The target is a YCII-related domain-containing protein from Actinomycetota, possibly a single domain of it: MAQYLLSVWHDEDYSNAFETTPPEVIERLHAQVGALNADMEKKGAWVFGGGLVPASSATVVRPGTDGDVSITDGPYAEAKEMMGGFWVIEAPDLDSALEWTRRAALACEGAVELRPFQDG

The starting binder was a nanobody (VHH): QVQLVESGGGLVQPGGSLRLSCAASGSISSLFLIGWYRQAPGEQRESVASMVFGETEYYADSVKGRFTISRDNAKNTVALQMNSLKPEDTAVYYCHALSMFSRGDGSYWGQGTQVTVSS

Residues are numbered sequentially along each chain, not by an antibody scheme. Nothing here was measured: every structure and every effect on binding is a computed prediction.

The site had three main parts. Target F18 and I26 formed a hydrophobic patch against the binder's CDR1 and CDR2. A helical stretch presented target E27 to framework Y37, and target H30, V33, N37 and E41 to CDR3. Target strands, including V8, G50, G51, G85 and W87, received F101 of CDR3.

A script chose the substitutions. Each candidate was built from and compared with the working design, the best so far.

## Candidate 1

S99->G/D105->S changed two CDR3 residues whose backbones hydrogen-bonded to target H30. The pair was predicted to impair binding and was dropped. No reliable pose emerged, so contacts could not explain the result.

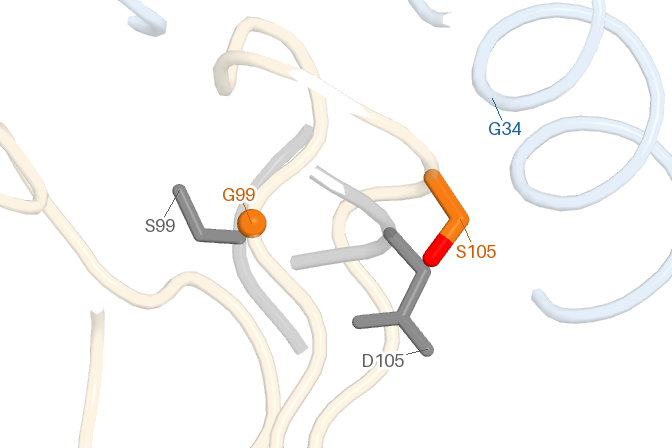
S99->G/D105->S near target G34, with old side chains gray, new ones orange and target residues blue. Each close-up shows one of several predicted models, with close polar atoms joined by dashes; the discussion ignores those that don't recur across predictions.

## Candidate 2

V52->I/F53->W/S102->T enlarged three side chains. In CDR2, V52 had packed against target F18 and I26, and F53 against F18. In CDR3, S102 had grazed target N37 and W46.

The predicted effect was positive, and this became the working design. I52 and T102 kept the same partners. W53 retained target F18, reached target H10, P54 and G84, and hydrogen-bonded to the backbone of target L52. Binder H96 also gained a hydrogen bond to target E27. Tryptophan's larger ring system and NH donor offer a plausible explanation, although no substitution was tested alone.

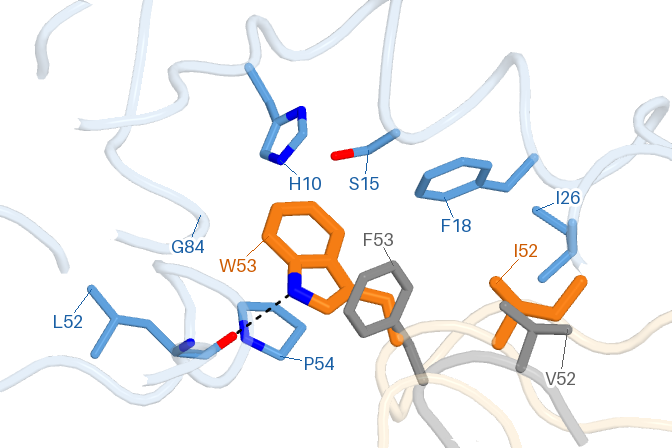
V52->I/F53->W among target H10, F18, I26, L52, P54 and G84.

## Candidate 3

L98->F/S99->D/F101->L altered CDR3, where L98 had rested on target E27 and H30, S99 had bonded to H30, and F101 had covered the target strands. The candidate was predicted to bind far worse and could not be placed reliably. Losing the flat F101 ring may have mattered, since glycine-rich strands expose a surface suited to aromatic packing.

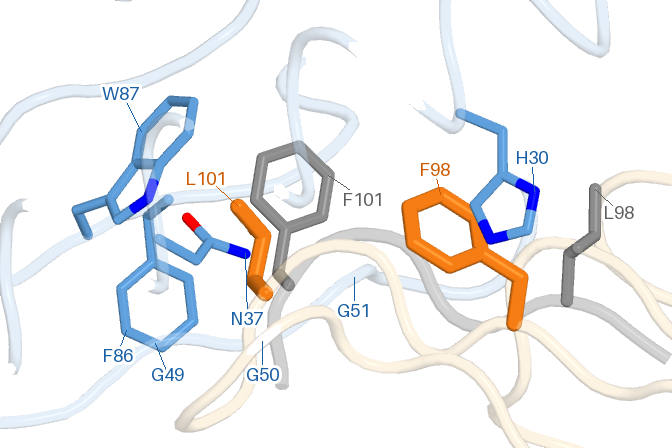
L98->F/F101->L with target H30, G50, G51 and W87.

## Candidate 4

I52->F/H96->Q/L98->I replaced residues that had touched target F18 and I26, target E27, and target E27 and H30, respectively. It was predicted to weaken binding. F52 kept both partners, Q96 had no stable contact, and I98 kept only target H30. Hydrogen bonds from binder W53, S99 and G106 also disappeared, suggesting that the new shapes disturbed both loops.

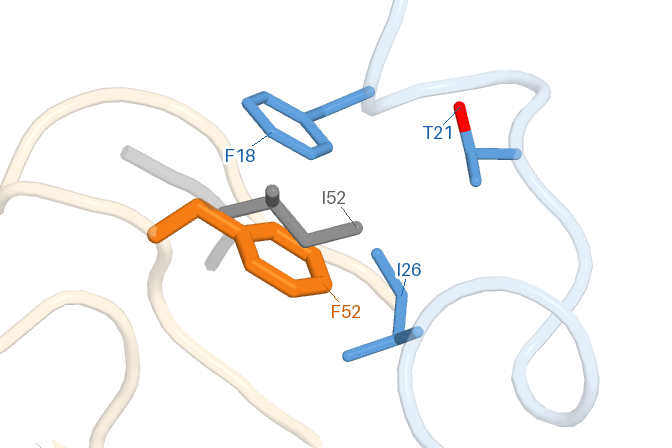
I52->F beside target F18, T21 and I26.

## Candidate 5

S99->K/D105->G replaced two residues that had held target H30 through their backbones. It was predicted to improve binding, and both substitutions were carried forward.

Both backbone bonds persisted, while binder E55 lost its contacts with target P54 and S56, so contacts did not explain the gain. A more positive CDR3 may have suited the target helix bearing E27 and E41. Backbone bonds can survive very different side chains.

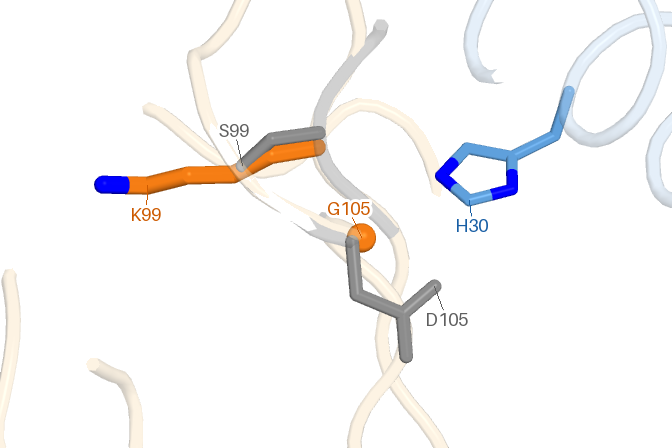
S99->K/D105->G around target H30.

## Candidate 6

Y58->D/R103->I/G106->D spanned CDR2 and CDR3. Y58 had lain against target P23, R103 had packed against target E41 and W46 with a salt bridge to E41, and the G106 backbone had bonded to target H30. The predicted effect was strongly negative, with no dependable pose. Lost proline packing, lost charge pairing and a less flexible backbone were all possible causes.

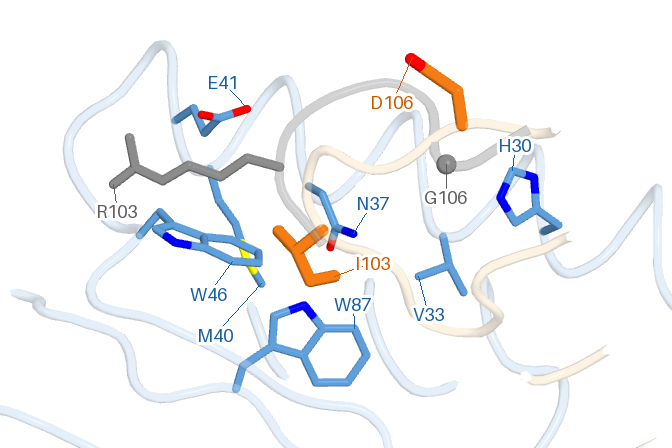
R103->I/G106->D laid onto the earlier design's pose, near target H30, E41 and W46.

## Candidate 7

W53->M/R103->V shrank two large side chains. W53 had contacted target H10, Y14, F18, L52, V53, P54 and G84, and R103 had engaged target E41 and W46. The candidate was predicted to bind worse. M53 reached only target H10 and F18, while V103 kept its packing without the salt bridge. These nonpolar replacements probably preserved too little of what the originals supplied.

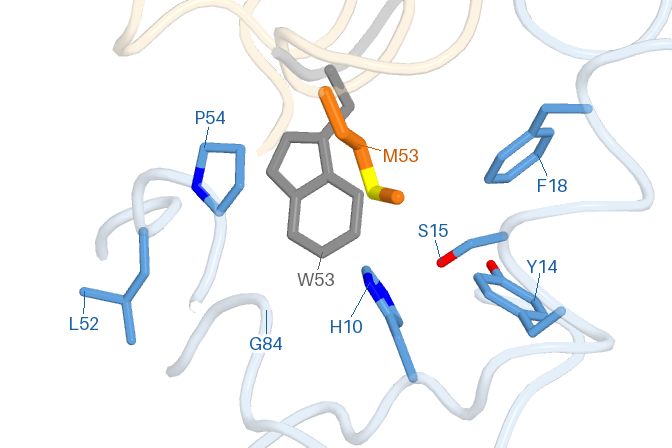
W53->M among target H10, Y14, F18, L52 and P54.

## Candidate 8

S29->L/T56->S/G104->D made one change in each CDR. Binder S29 had brushed target V53, T56 had packed against target F18 and E19, and G104 had skimmed target E41.

The combination was predicted to strengthen binding and became the working design. Binder S56 kept target F18 and hydrogen-bonded to the backbone of target E19. Binder L29 remained peripheral, and D104 had no lasting contact. Elsewhere, M100 gained target L29 and F101 gained target F86. The new bond or better seating of CDR3 may have helped.

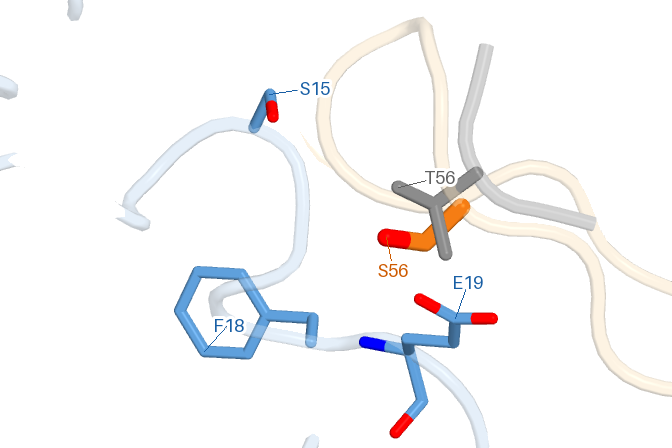
T56->S beside target S15, F18 and E19.

## Candidate 9

L98->G/F101->P/R103->K changed the CDR3 residues lying on target E27 and H30, on the target strands, and on target E41 and W46. It was predicted to impair binding severely, and no trustworthy pose was found. Lysine preserved the charge, but glycine and proline removed much hydrophobic surface and may have reshaped the loop.

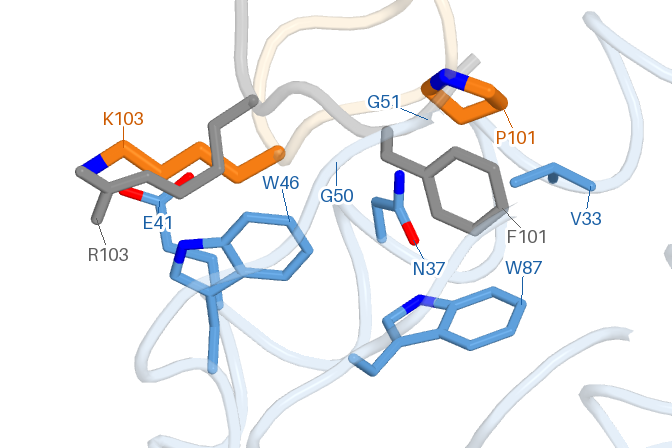
F101->P/R103->K with target E41, W46, G50, G51 and W87.

## Candidate 10

S56->I/F101->Y replaced the binder serine at target F18 and E19 and added a hydroxyl to the ring on the target strands. The predicted effect was negative.

I56 packed against target S15, F18 and E19 without the hydrogen bond. Y101 bonded to target H10 and G50 but left target F86 and W87. Binder W53 lost target Y14 and F18, and M100 lost its bond to target N37. The new hydrogen bonds apparently did not repay these losses.

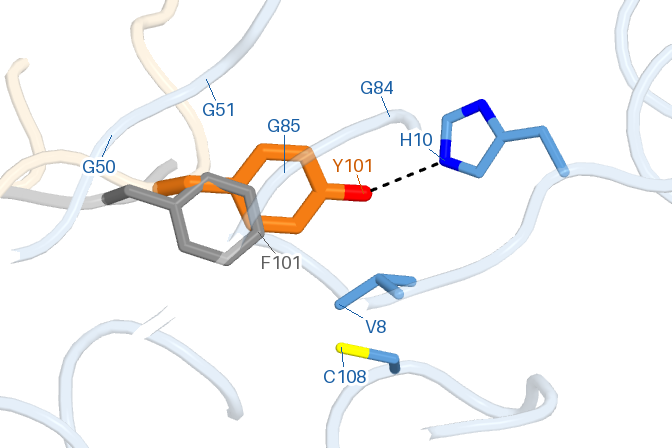
F101->Y among target V8, H10, G50, G51 and G85.

## Candidate 11

E57->T/H96->N/S107->D changed the histidine bonded to target E27 and two residues with only faint contacts, E57 at target T20 and S107 at target H30. Predicted binding was essentially unchanged, so the working design stayed. N96 lost steady contact, while the T57 backbone bonded to target E19 and T20. Gains around CDR2 may have offset losses at target E27.

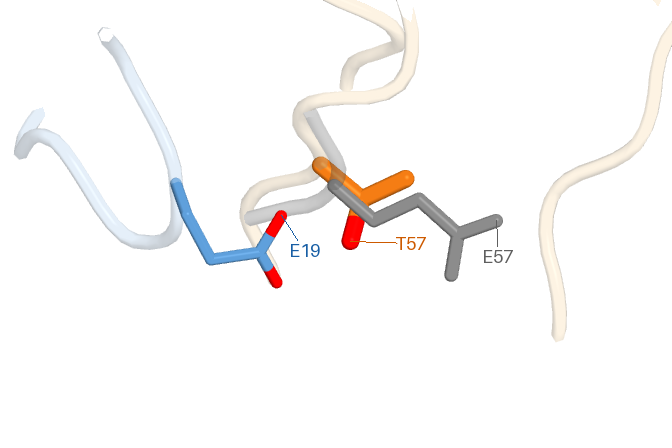
E57->T next to target E19.

## Candidate 12

Y58->R/T102->S/S107->D altered the ring on target P22 and P23, a residue whose backbone bonded to target N37, and a marginal neighbor of target H30. It was predicted to weaken binding. R58 touched target E19 and P23 and bonded to the target T21 backbone, but left P22. S102 lost the backbone bond, and D107 stayed marginal. Contacts with target I26 and E27 also thinned, suggesting a poorer overall fit.

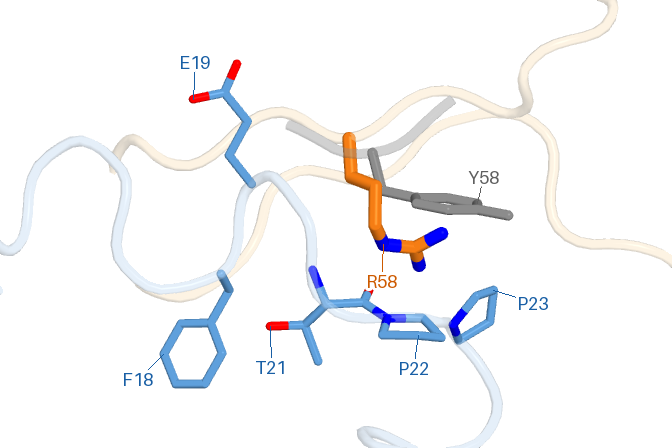
Y58->R near target E19, T21, P22 and P23.

## Candidate 13

Y58->G/F101->R/S107->D replaced the rings on target P22 and P23 and on the target strands, along with the serine near target H30. The candidate was predicted to bind much worse and had no credible pose. Placing a charge on the largely nonpolar strand surface was probably costly, as removing the side chain at binder position 58 may also have been.

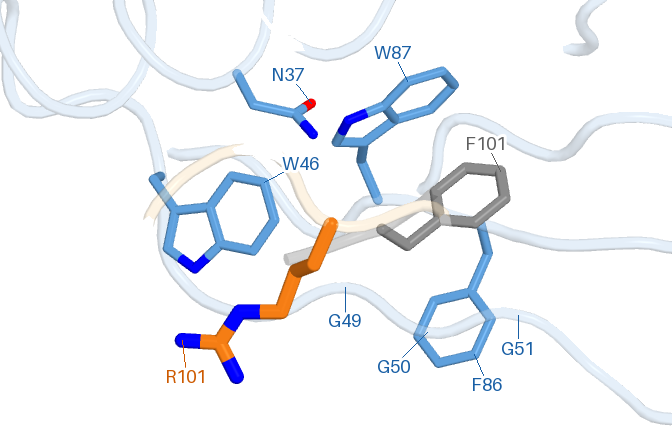
F101->R laid onto the earlier design's pose, near target G50, G51, F86 and W87.

## Candidate 14

F32->E/E57->P/L98->Y involved all three CDRs. F32 had covered target F18 and I26, E57 had grazed target T20, and L98 had met target E27 and H30. The predicted effect was large and negative.

E32 only brushed target G51, P57 stayed peripheral, and Y98 added target I26. Binder I52 and W53 both lost contacts. Exchanging a ring for a carboxylate likely disrupted the hydrophobic cluster, though proline may also have distorted CDR2.

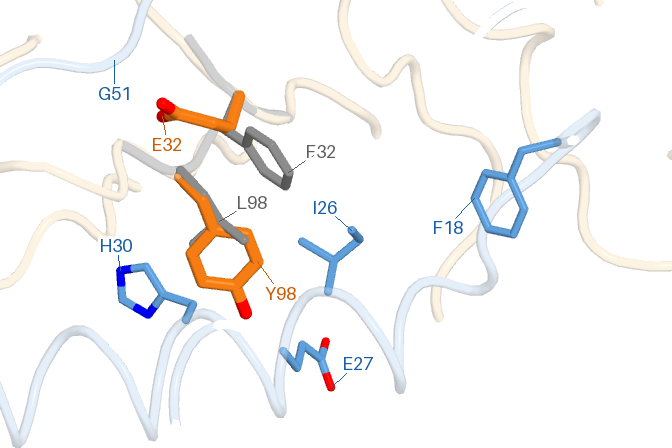
F32->E/L98->Y with target F18, I26, E27, H30 and G51.

## Candidate 15

I52->S/R103->F/S107->N changed the residues at target F18 and I26, at target E41 and W46, and just beside target H30. It was predicted to weaken binding greatly, leaving the pose uncertain. Giving up both hydrophobic packing and a salt bridge was a plausible cause.

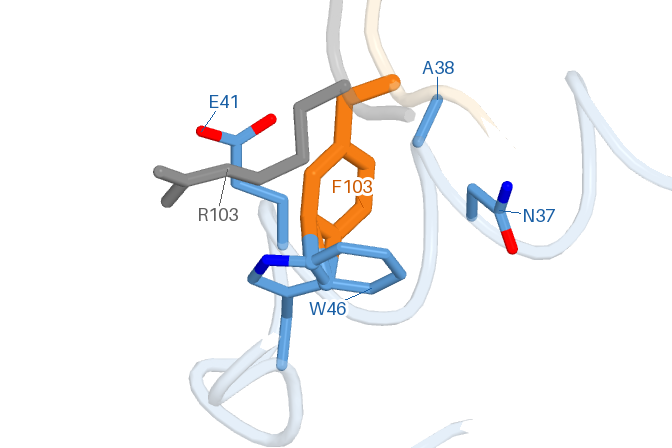
R103->F beside target N37, E41 and W46.

## Candidate 16

I52->A/E57->Q shortened the side chain on target F18 and I26 and neutralized one lightly touching target T20. The pair was predicted to impair binding. A52 made no stable contact, Q57 only skimmed target E19, and binder H96 and L98 lost target E27. Alanine was probably too short to reach the patch.

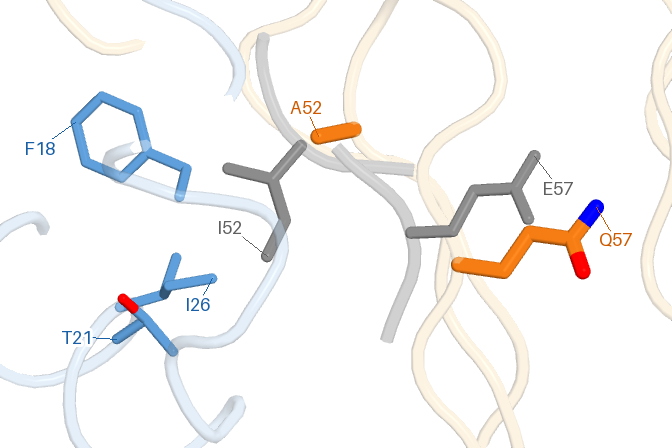
I52->A/E57->Q with target F18, T21 and I26.

## Candidate 17

E55->D/S56->T/Y58->L lay within CDR2. E55 had contacted target P54 and S56, binder S56 had met target F18 and E19, and Y58 had covered target P22 and P23. The predicted effect was about neutral, and the candidate was not adopted. D55 lost steady contact, T56 packed without the hydrogen bond, and L58 kept only target P23. The lost contacts were perhaps minor contributors.

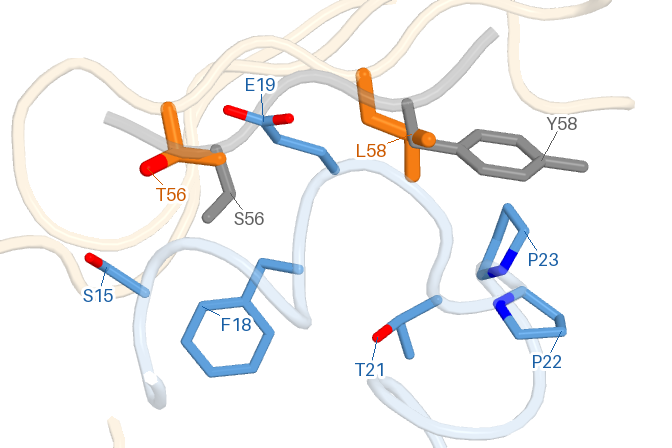
S56->T/Y58->L near target F18, E19, P22 and P23.

## What the predictions favor

The best design overall was candidate 8: QVQLVESGGGLVQPGGSLRLSCAASGSILSLFLIGWYRQAPGEQRESVASMIWGESEYYADSVKGRFTISRDNAKNTVALQMNSLKPEDTAVYYCHALKMFTRDGGSYWGQGTQVTVSS

It carried S29->L/V52->I/F53->W/T56->S/S99->K/S102->T/G104->D/D105->G, accumulated from candidates 2, 5 and 8. It was predicted to bind far better than the start, with moderate confidence in the modelled interface.

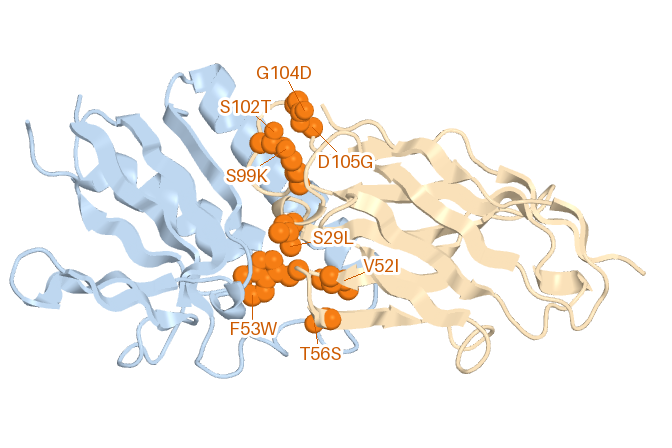
The final complex, with the target pale blue, the binder pale orange and side chains that differ from the start as orange spheres.

Because substitutions always came in groups, preferences at single positions are inferences. Around target F18 and I26, the predictions favor a hydrophobic cluster: an aromatic at binder position 32, a medium branched side chain at 52, and tryptophan at 53 for reach and a hydrogen bond to the target backbone. Nearby, they favor serine or threonine at binder 56, and tyrosine or leucine at 58 against target P23.

In CDR3, they favor L98 and M100 along the target helix, phenylalanine at 101 on the glycine-rich strands, and arginine at 103 against target E41 and W46. The loop's backbone bonds to target H30 and N37 appear worth preserving, and K99 with G105 was the preferred pair.

Binder positions 55, 57, 96 and 107 tolerated some change. The predictions argue against charge in the hydrophobic patches, very small or bulky residues at 52, replacing L98, F101 or R103, and trading established packing for extra hydrogen bonds.